User: What is the target?

Advisor: It is a polyhydroxyalkanoic acid system family protein from Stenotrophomonas, possibly just one domain of it. The site is a largely nonpolar patch formed mainly by loops.

User: Here is the target sequence: MSRLDIRHDHTHSPDVARSVIQEMVAKLGNSFPLKTEWVGDVLNFSGTGVKGLIELIPGQVHVTANLSFPASLMEDRVHGEIQRVLQEKLA

And here is the starting nanobody: QVQLVESGGGSVQAGGSLRLSCAASGYTFSIDAMGWFRQAPGKEREGVAALILLIGKSYYADSVKGRFTVSLDNAKNTVYLQMNSLKPEDTALYYCAAGTRSSGRPRSPDGFGYWGQGTQVTVSA

This is the structural model for those sequences.
Amino acid sequence: MSRLDIRHDHTHSPDVARSVIQEMVAKLGNSFPLKTEWVGDVLNFSGTGVKGLIELIPGQVHVTANLSFPASLMEDRVHGEIQRVLQEKLA
Amino acid sequence: QVQLVESGGGSVQAGGSLRLSCAASGYTFSIDAMGWFRQAPGKEREGVAALILLIGKSYYADSVKGRFTVSLDNAKNTVYLQMNSLKPEDTALYYCAAGTRSSGRPRSPDGFGYWGQGTQVTVSA
Repeated sequence: MSRLDIRHDHTHSPDVARSVIQEMVAKLGNSFPLKTEWVGDVLNFSGTGVKGLIELIPGQVHVTANLSFPASLMEDRVHGEIQRVLQEKLA
Repeated sequence: QVQLVESGGGSVQAGGSLRLSCAASGYTFSIDAMGWFRQAPGKEREGVAALILLIGKSYYADSVKGRFTVSLDNAKNTVYLQMNSLKPEDTALYYCAAGTRSSGRPRSPDGFGYWGQGTQVTVSA
């Protein structure tokens, strides 16, 4: 089992951050089908080998997830994908 | 409900091959993923191979990559694990597992909610 913990600072509005997070999760869904549910400023997600959440904090997005087989085999790729999207869309 | 029945286990000498089968029944149209796991005595259960049906991709543990192949026969609702170049360390109880969107509750830690009873594979030196 692998764990992701990514904090990304930004200067965008909450609406922009929500939009970027929604798009990012949809893109991750291309690799693994995901269930998602917003609860306030937290997006919960789960799927085959993936369970986690994305928290929208003032000026920061915090992504935490547990990766199990088979997703744990691709931890570095998933980590890099998340960082790439956040850096490109929430600079 | 999804029911899974494994077969094809047995004893083989190192270097040999076996093909495990997992017949799925019940609400099989809801299956998103099929996986093979194994557990040796005194060890934790580990993932061996998985097929993510929606995207048509298969994944393998490093210890079996290049030797094992997972495949699906849609007509028979049966997933297979072809095991080649078997080693004594492959000795374990092999389980078939299925993940579904309806069974992917937040409390399912690995996304696989349905499990077979297991089939024993024994590889002697």

How do they meet?

Advisor: All structures and binding effects here are computational predictions rather than laboratory measurements. Numbering is sequential along each chain, not an antibody scheme.

The binder's CDR2 residues Ala50, Ile52, Leu54 and Tyr59 cover target Phe32, Pro33, Thr48, Phe69, Pro70 and Met74. Binder Ala33 in CDR1 meets target Thr48, framework Phe37 meets target Phe69, and CDR3 contributes Asp110 and Phe112. This design is the first incumbent, the running best against which each variant is compared.

User: What do Ala50Pro and Phe112Tyr do to the binder?

Advisor: Computed binding goes down sharply, and no reliable pose emerges. Ala50 packs against target Phe69 and Pro70, and Phe112 against target Thr48 and Pro70. Proline may distort the backbone, or tyrosine's hydroxyl may fit poorly.

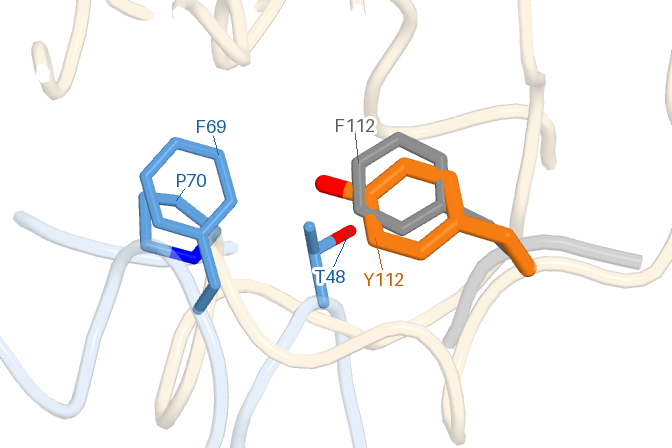
Phe112Tyr on the earlier pose near target Thr48, Phe69 and Pro70, with the old side chain gray, the new orange and target residues blue. In every panel, a dashed line is a polar contact in that particular model; the text follows the consensus of the predictions, so the two can differ.

User: What about Lys57Ser in CDR2, with Arg101Asp and Arg107Pro in CDR3?

Advisor: This variant is predicted to bind far more weakly, with its placement uncertain. Lys57 has no consistent contact, while Arg101 and Arg107 only graze target Lys35 and Lys51, respectively. Such faint contacts don't explain the loss.

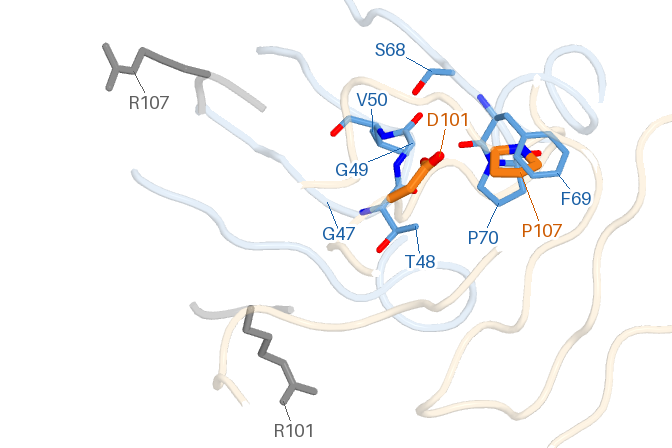
Arg101Asp and Arg107Pro on the earlier pose, with target Gly47 to Val50 and Ser68 to Pro70.

User: And Arg101His with Phe112Leu?

Advisor: Computed binding falls steeply, leaving no dependable pose. Arg101 is peripheral, so the likelier cause is losing the Phe112 ring against target Thr48 and Pro70, though this pair cannot establish that.

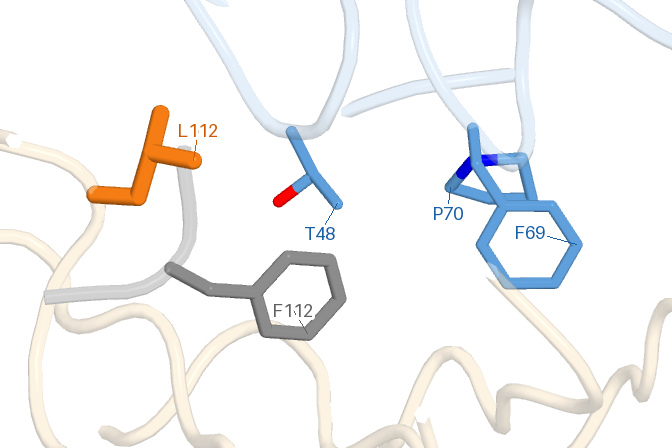
Phe112Leu on the earlier pose beside target Thr48, Phe69 and Pro70.

User: How do Ala50Phe and Leu54Val fare in CDR2?

Advisor: The variant is predicted to bind much more weakly and has no settled pose. A ring may not fit where Ala50 meets target Phe69 and Pro70, and valine shortens the side chain touching target Pro33.

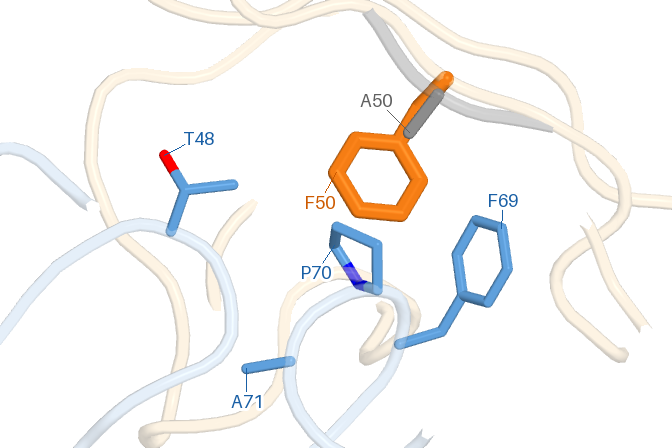
Ala50Phe on the earlier pose near target Thr48, Phe69, Pro70 and Ala71.

User: What follows from Gly104Pro, Arg107Gly and Phe112Val in CDR3?

Advisor: Computed binding drops heavily, and the arrangement is unresolved. Gly104 merely brushes target Lys35 and Ser46, as Arg107 does target Lys51, but proline and glycine change loop flexibility. Valine probably also covers less of target Thr48 and Pro70.

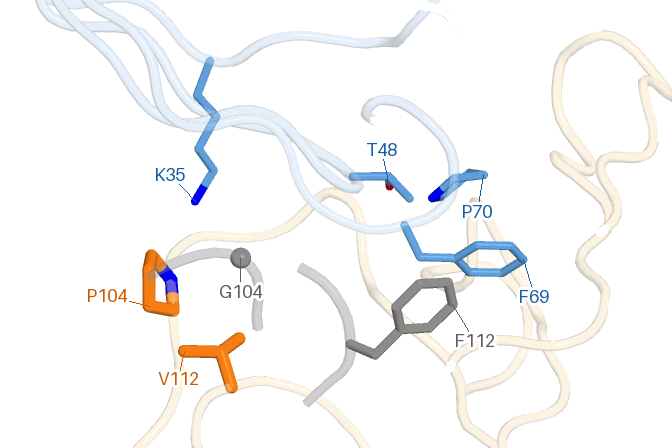
Phe112Val and Gly104Pro on the earlier pose with target Lys35, Thr48, Phe69 and Pro70.

User: And Ala33Ser, Tyr59Val and Gly111Leu?

Advisor: Computed binding goes far down, without a trustworthy pose. Serine adds polarity against target Thr48, valine removes the ring spanning target Phe32, Pro70 and Met74, and leucine adds bulk where Gly111 skims target Gly47 to Gly49. Any could contribute.

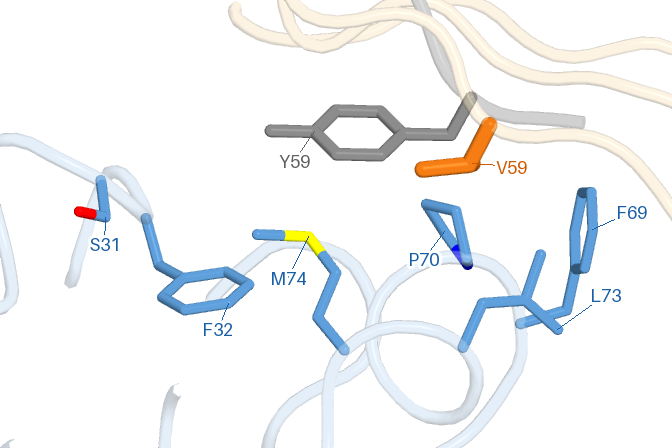
Tyr59Val near target Phe32, Pro70 and Met74.

User: What happens with Ala50Asp and Asp110Gly?

Advisor: The variant is predicted to bind far more weakly, with no clear pose. Aspartate brings charge against nonpolar target Phe69 and Pro70. Asp110 hydrogen-bonds to target Gly49 backbone to backbone; glycine could do likewise but may loosen the loop.

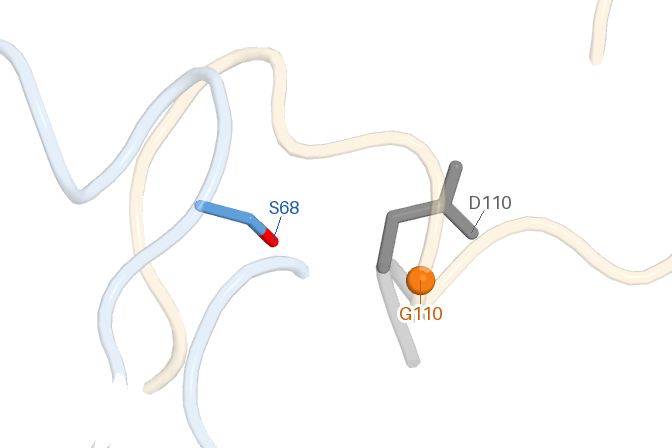
Asp110Gly on the earlier pose near target Ser68.

User: How about Ala33Val and Leu54His?

Advisor: Computed binding goes down a long way, and the pose is in doubt. Valine enlarges the side chain against target Thr48, while histidine makes the one against target Pro33 more polar. Their effects cannot be separated.

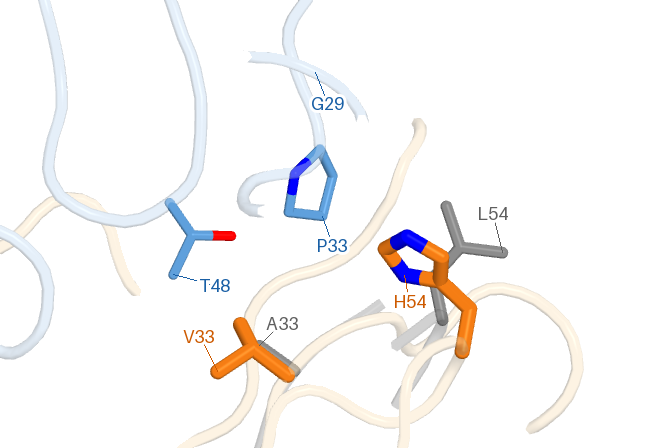
Leu54His and Ala33Val with target Gly29, Pro33 and Thr48.

User: What do Asp32Glu in CDR1 and Pro106Arg in CDR3 do?

Advisor: This variant is predicted to bind more tightly and becomes the incumbent. Asp32 has no regular partner, whereas Glu32, one methylene longer, forms a salt bridge with target Lys35. Pro106 grazes target Lys51, and Arg106 holds no contact. The bridge is a plausible cause, though a change in CDR3 shape could also matter.

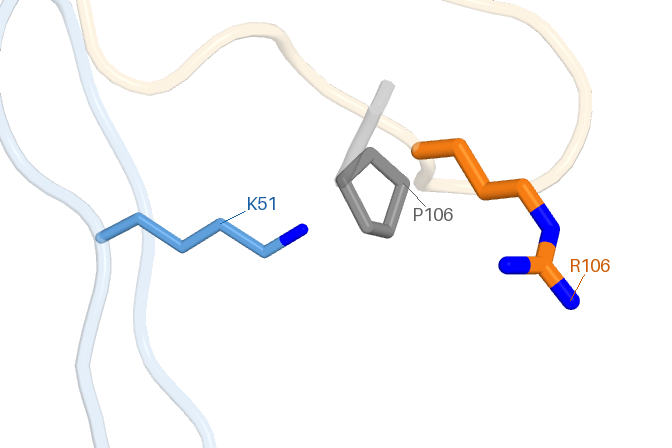
Pro106Arg near target Lys51.

User: And Arg105Asn, Arg107Gly and Phe112Tyr on that design?

Advisor: Computed binding goes down. Asn105 gains a hydrogen bond to target Lys51 involving the backbone, where Arg105 had no contact, and Gly107 loses a faint touch on that lysine. Tyr112 keeps target Thr48 and hydrogen-bonds to the backbone of target Phe69, but gives up target Pro70, which binder Ile52 now meets. The added bonds apparently don't repay what is lost.

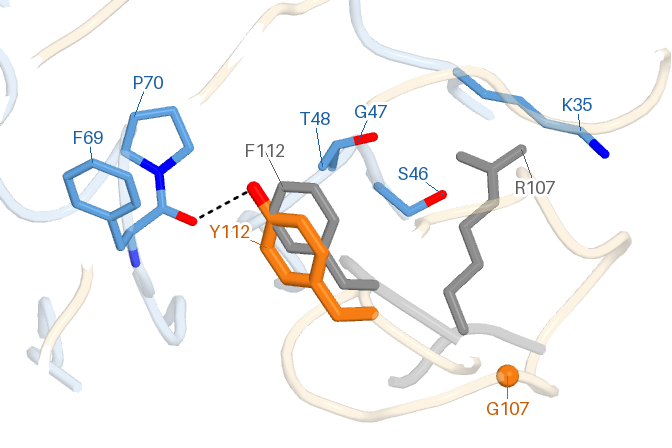
Phe112Tyr and Arg107Gly with target Lys35, Thr48, Phe69 and Pro70.

User: What about Ile52Gln, Pro109Met and Gly111Glu?

Advisor: The variant is predicted to bind much more weakly, and its position is uncertain. Ile52 nestles against target Phe32, Pro33 and Thr48, where a polar amide may sit poorly. Pro109 and Gly111 only skim the surface around target Gly49, but may shape CDR3.

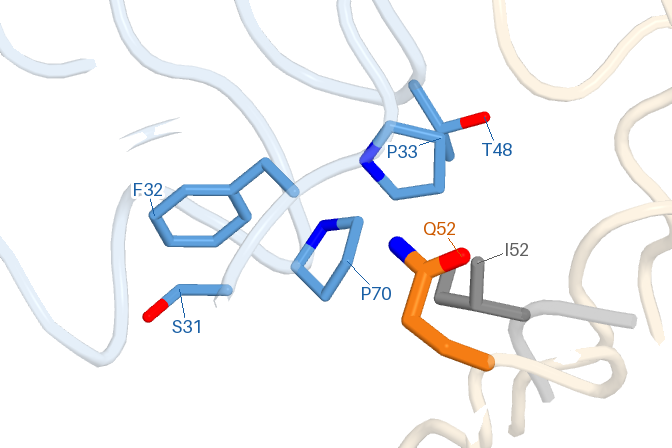
Ile52Gln among target Phe32, Pro33 and Thr48.

User: And Arg101His, Arg107Gln and Asp110Tyr?

Advisor: Computed binding declines, with no reliable pose. In the incumbent, Arg101 lies against target Lys35 despite their like charges, Arg107 brushes target Lys51, and Asp110 lightly touches target Gly49, Ser68 and Phe69. Any relief from repulsion seems outweighed, perhaps by tyrosine's bulk.

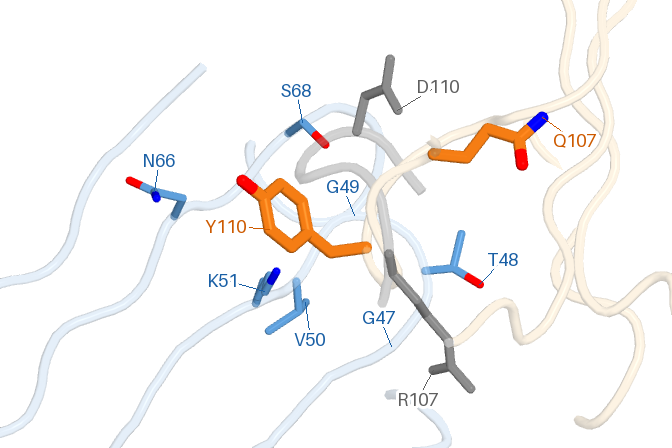
Asp110Tyr and Arg107Gln on the earlier pose near target Gly49, Lys51 and Ser68.

User: How do Tyr59Arg and Gly111Tyr fare?

Advisor: Computed binding plunges, and no pose is convincing. Arginine replaces a ring with a charged chain against target Phe32, Pro70 and Met74, while tyrosine may crowd the spot where Gly111 approaches target Gly49.

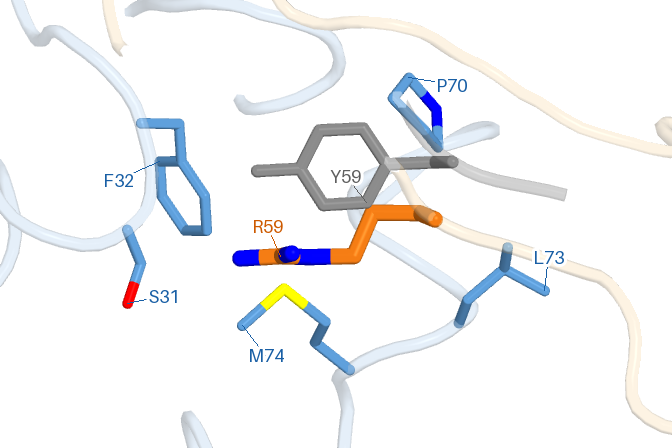
Tyr59Arg near target Phe32, Pro70 and Met74.

User: What about Ala33Ile, Tyr59Phe and Pro109Ala?

Advisor: Computed binding goes up, and all three carry forward. Ile33 keeps target Thr48 and adds target Phe32, while Phe59 retains target Pro70 and Met74 but loses target Phe32. Ala109, like the proline, makes only glancing contacts.

Nearby, binder Glu32 now rests on target Pro33, Ile55 shifts from there to target Ser31, Leu54 loses target Pro33, and Ile52 loses target Thr48. Better nonpolar packing may explain the gain, but no substitution earns sole credit, particularly as valine at binder position 33 appeared in a losing variant.

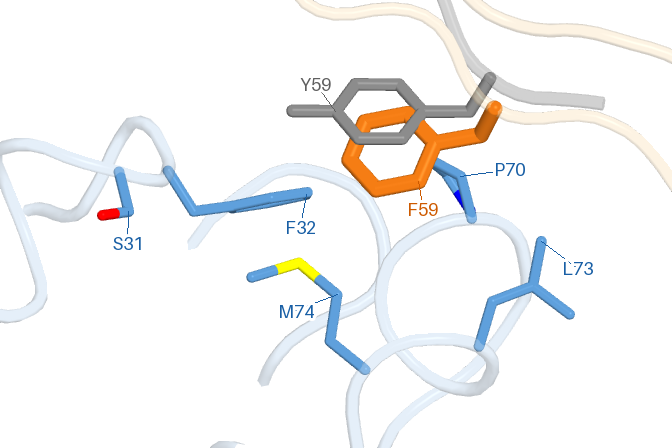
Tyr59Phe near target Phe32, Pro70 and Met74.

User: What does Phe112Leu do alone?

Advisor: The variant is predicted to bind far more weakly and lacks a dependable pose. Phe112 packs against target Thr48 and Pro70. Leucine is also hydrophobic, so the ring's size and flat shape probably matter.

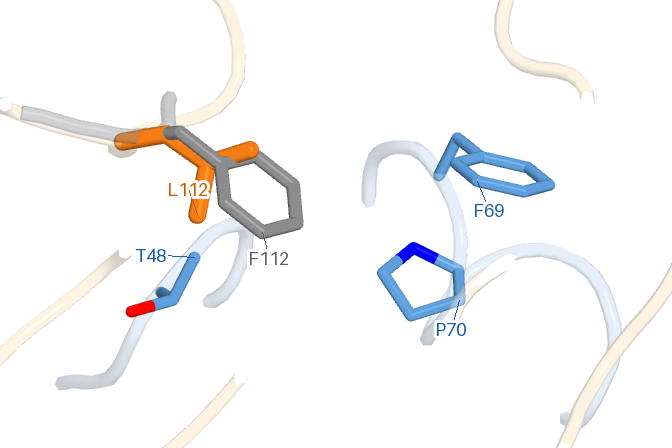
Phe112Leu on the earlier pose with target Thr48, Phe69 and Pro70.

User: And Gly99Lys, Arg101Tyr and Ser103Asn in CDR3?

Advisor: Computed binding goes down greatly, with the pose unresolved. Gly99 and Ser103 graze target Thr48, and Arg101 now lacks a consistent partner. Larger side chains at the grazing positions may crowd that threonine.

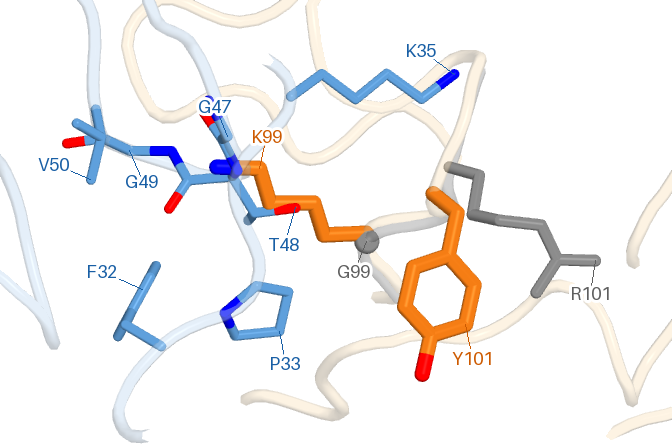
Gly99Lys and Arg101Tyr on the earlier pose near target Pro33, Lys35 and Thr48.

User: What comes of Ile55Thr in CDR2?

Advisor: It is predicted to bind more tightly, making this the incumbent. Ile55 touches target Ser31, whereas Thr55 has no lasting contact. The contacts don't explain the gain, though a smaller, polar residue may suit this edge.

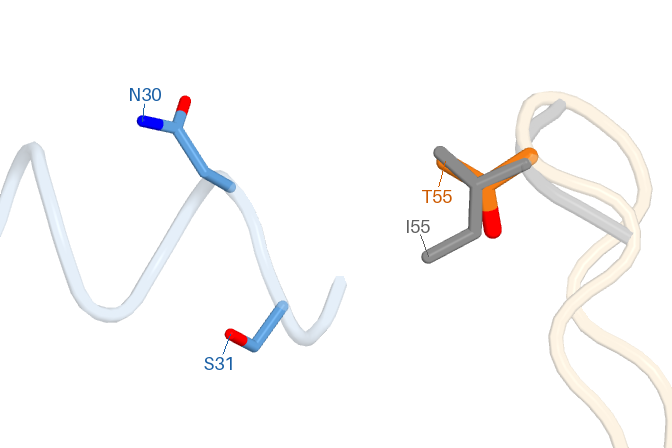
Ile55Thr near target Asn30 and Ser31.

User: And Gly104Asp in CDR3?

Advisor: Computed binding is essentially unchanged, so the incumbent stays. Gly104 brushes target Ser46 and Lys51, while Asp104 holds no contact, so its charge apparently finds no partner.

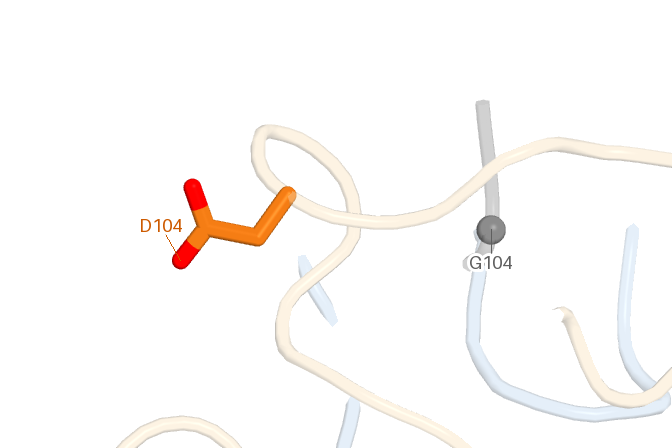
Gly104Asp with the old binder laid onto the new pose and no target residue close enough to draw.

User: What about Glu32Lys?

Advisor: This variant is predicted to bind much more weakly, with no credible pose. Binder Glu32 rests on target Pro33 in the incumbent, without the earlier salt bridge. Reversing its charge may still bring repulsion from nearby target Lys35.

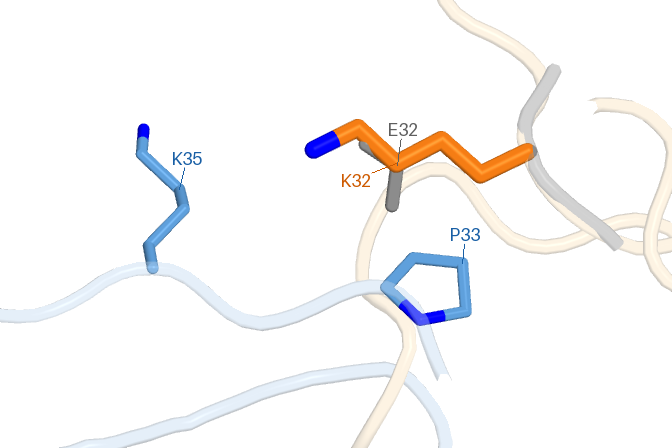
Glu32Lys on the earlier pose near target Pro33 and Lys35.

User: Which design is best overall?

Advisor: The one carrying Asp32Glu, Ala33Ile, Ile55Thr, Tyr59Phe, Pro106Arg and Pro109Ala. It is predicted to bind far more tightly than the start, with moderate confidence in its interface.

Its sequence is: QVQLVESGGGSVQAGGSLRLSCAASGYTFSIEIMGWFRQAPGKEREGVAALILLTGKSFYADSVKGRFTVSLDNAKNTVYLQMNSLKPEDTALYYCAAGTRSSGRRRSADGFGYWGQGTQVTVSA

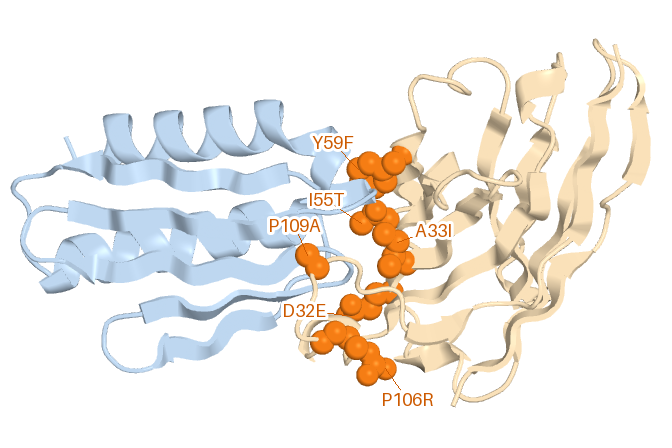
The whole final complex, with the target pale blue, the binder pale orange and side chains that differ from the start as orange spheres.

User: What does this target want from a binder?

Advisor: The predictions favor nonpolar cover over target Phe32, Pro33, Thr48, Phe69, Pro70 and Met74. In the best design, binder Phe112 spans target Thr48 and Pro70, and Phe59 spans target Phe32, Pro70 and Met74. Binder Ile33 and Ile52 supply branched hydrocarbon against target Phe32 and its surroundings, while Phe37 and the small Ala50 meet target Phe69. At the edge, the predictions favor glutamate over lysine at binder position 32, and threonine over isoleucine at 55.

They argue most clearly against trading the Phe112 ring for leucine or reversing the charge of Glu32. Less certainly, since these substitutions come in combinations, they disfavor replacing binder Ala50, making position 52 polar, removing the ring at 59, or adding bulk at Gly99 and Gly111.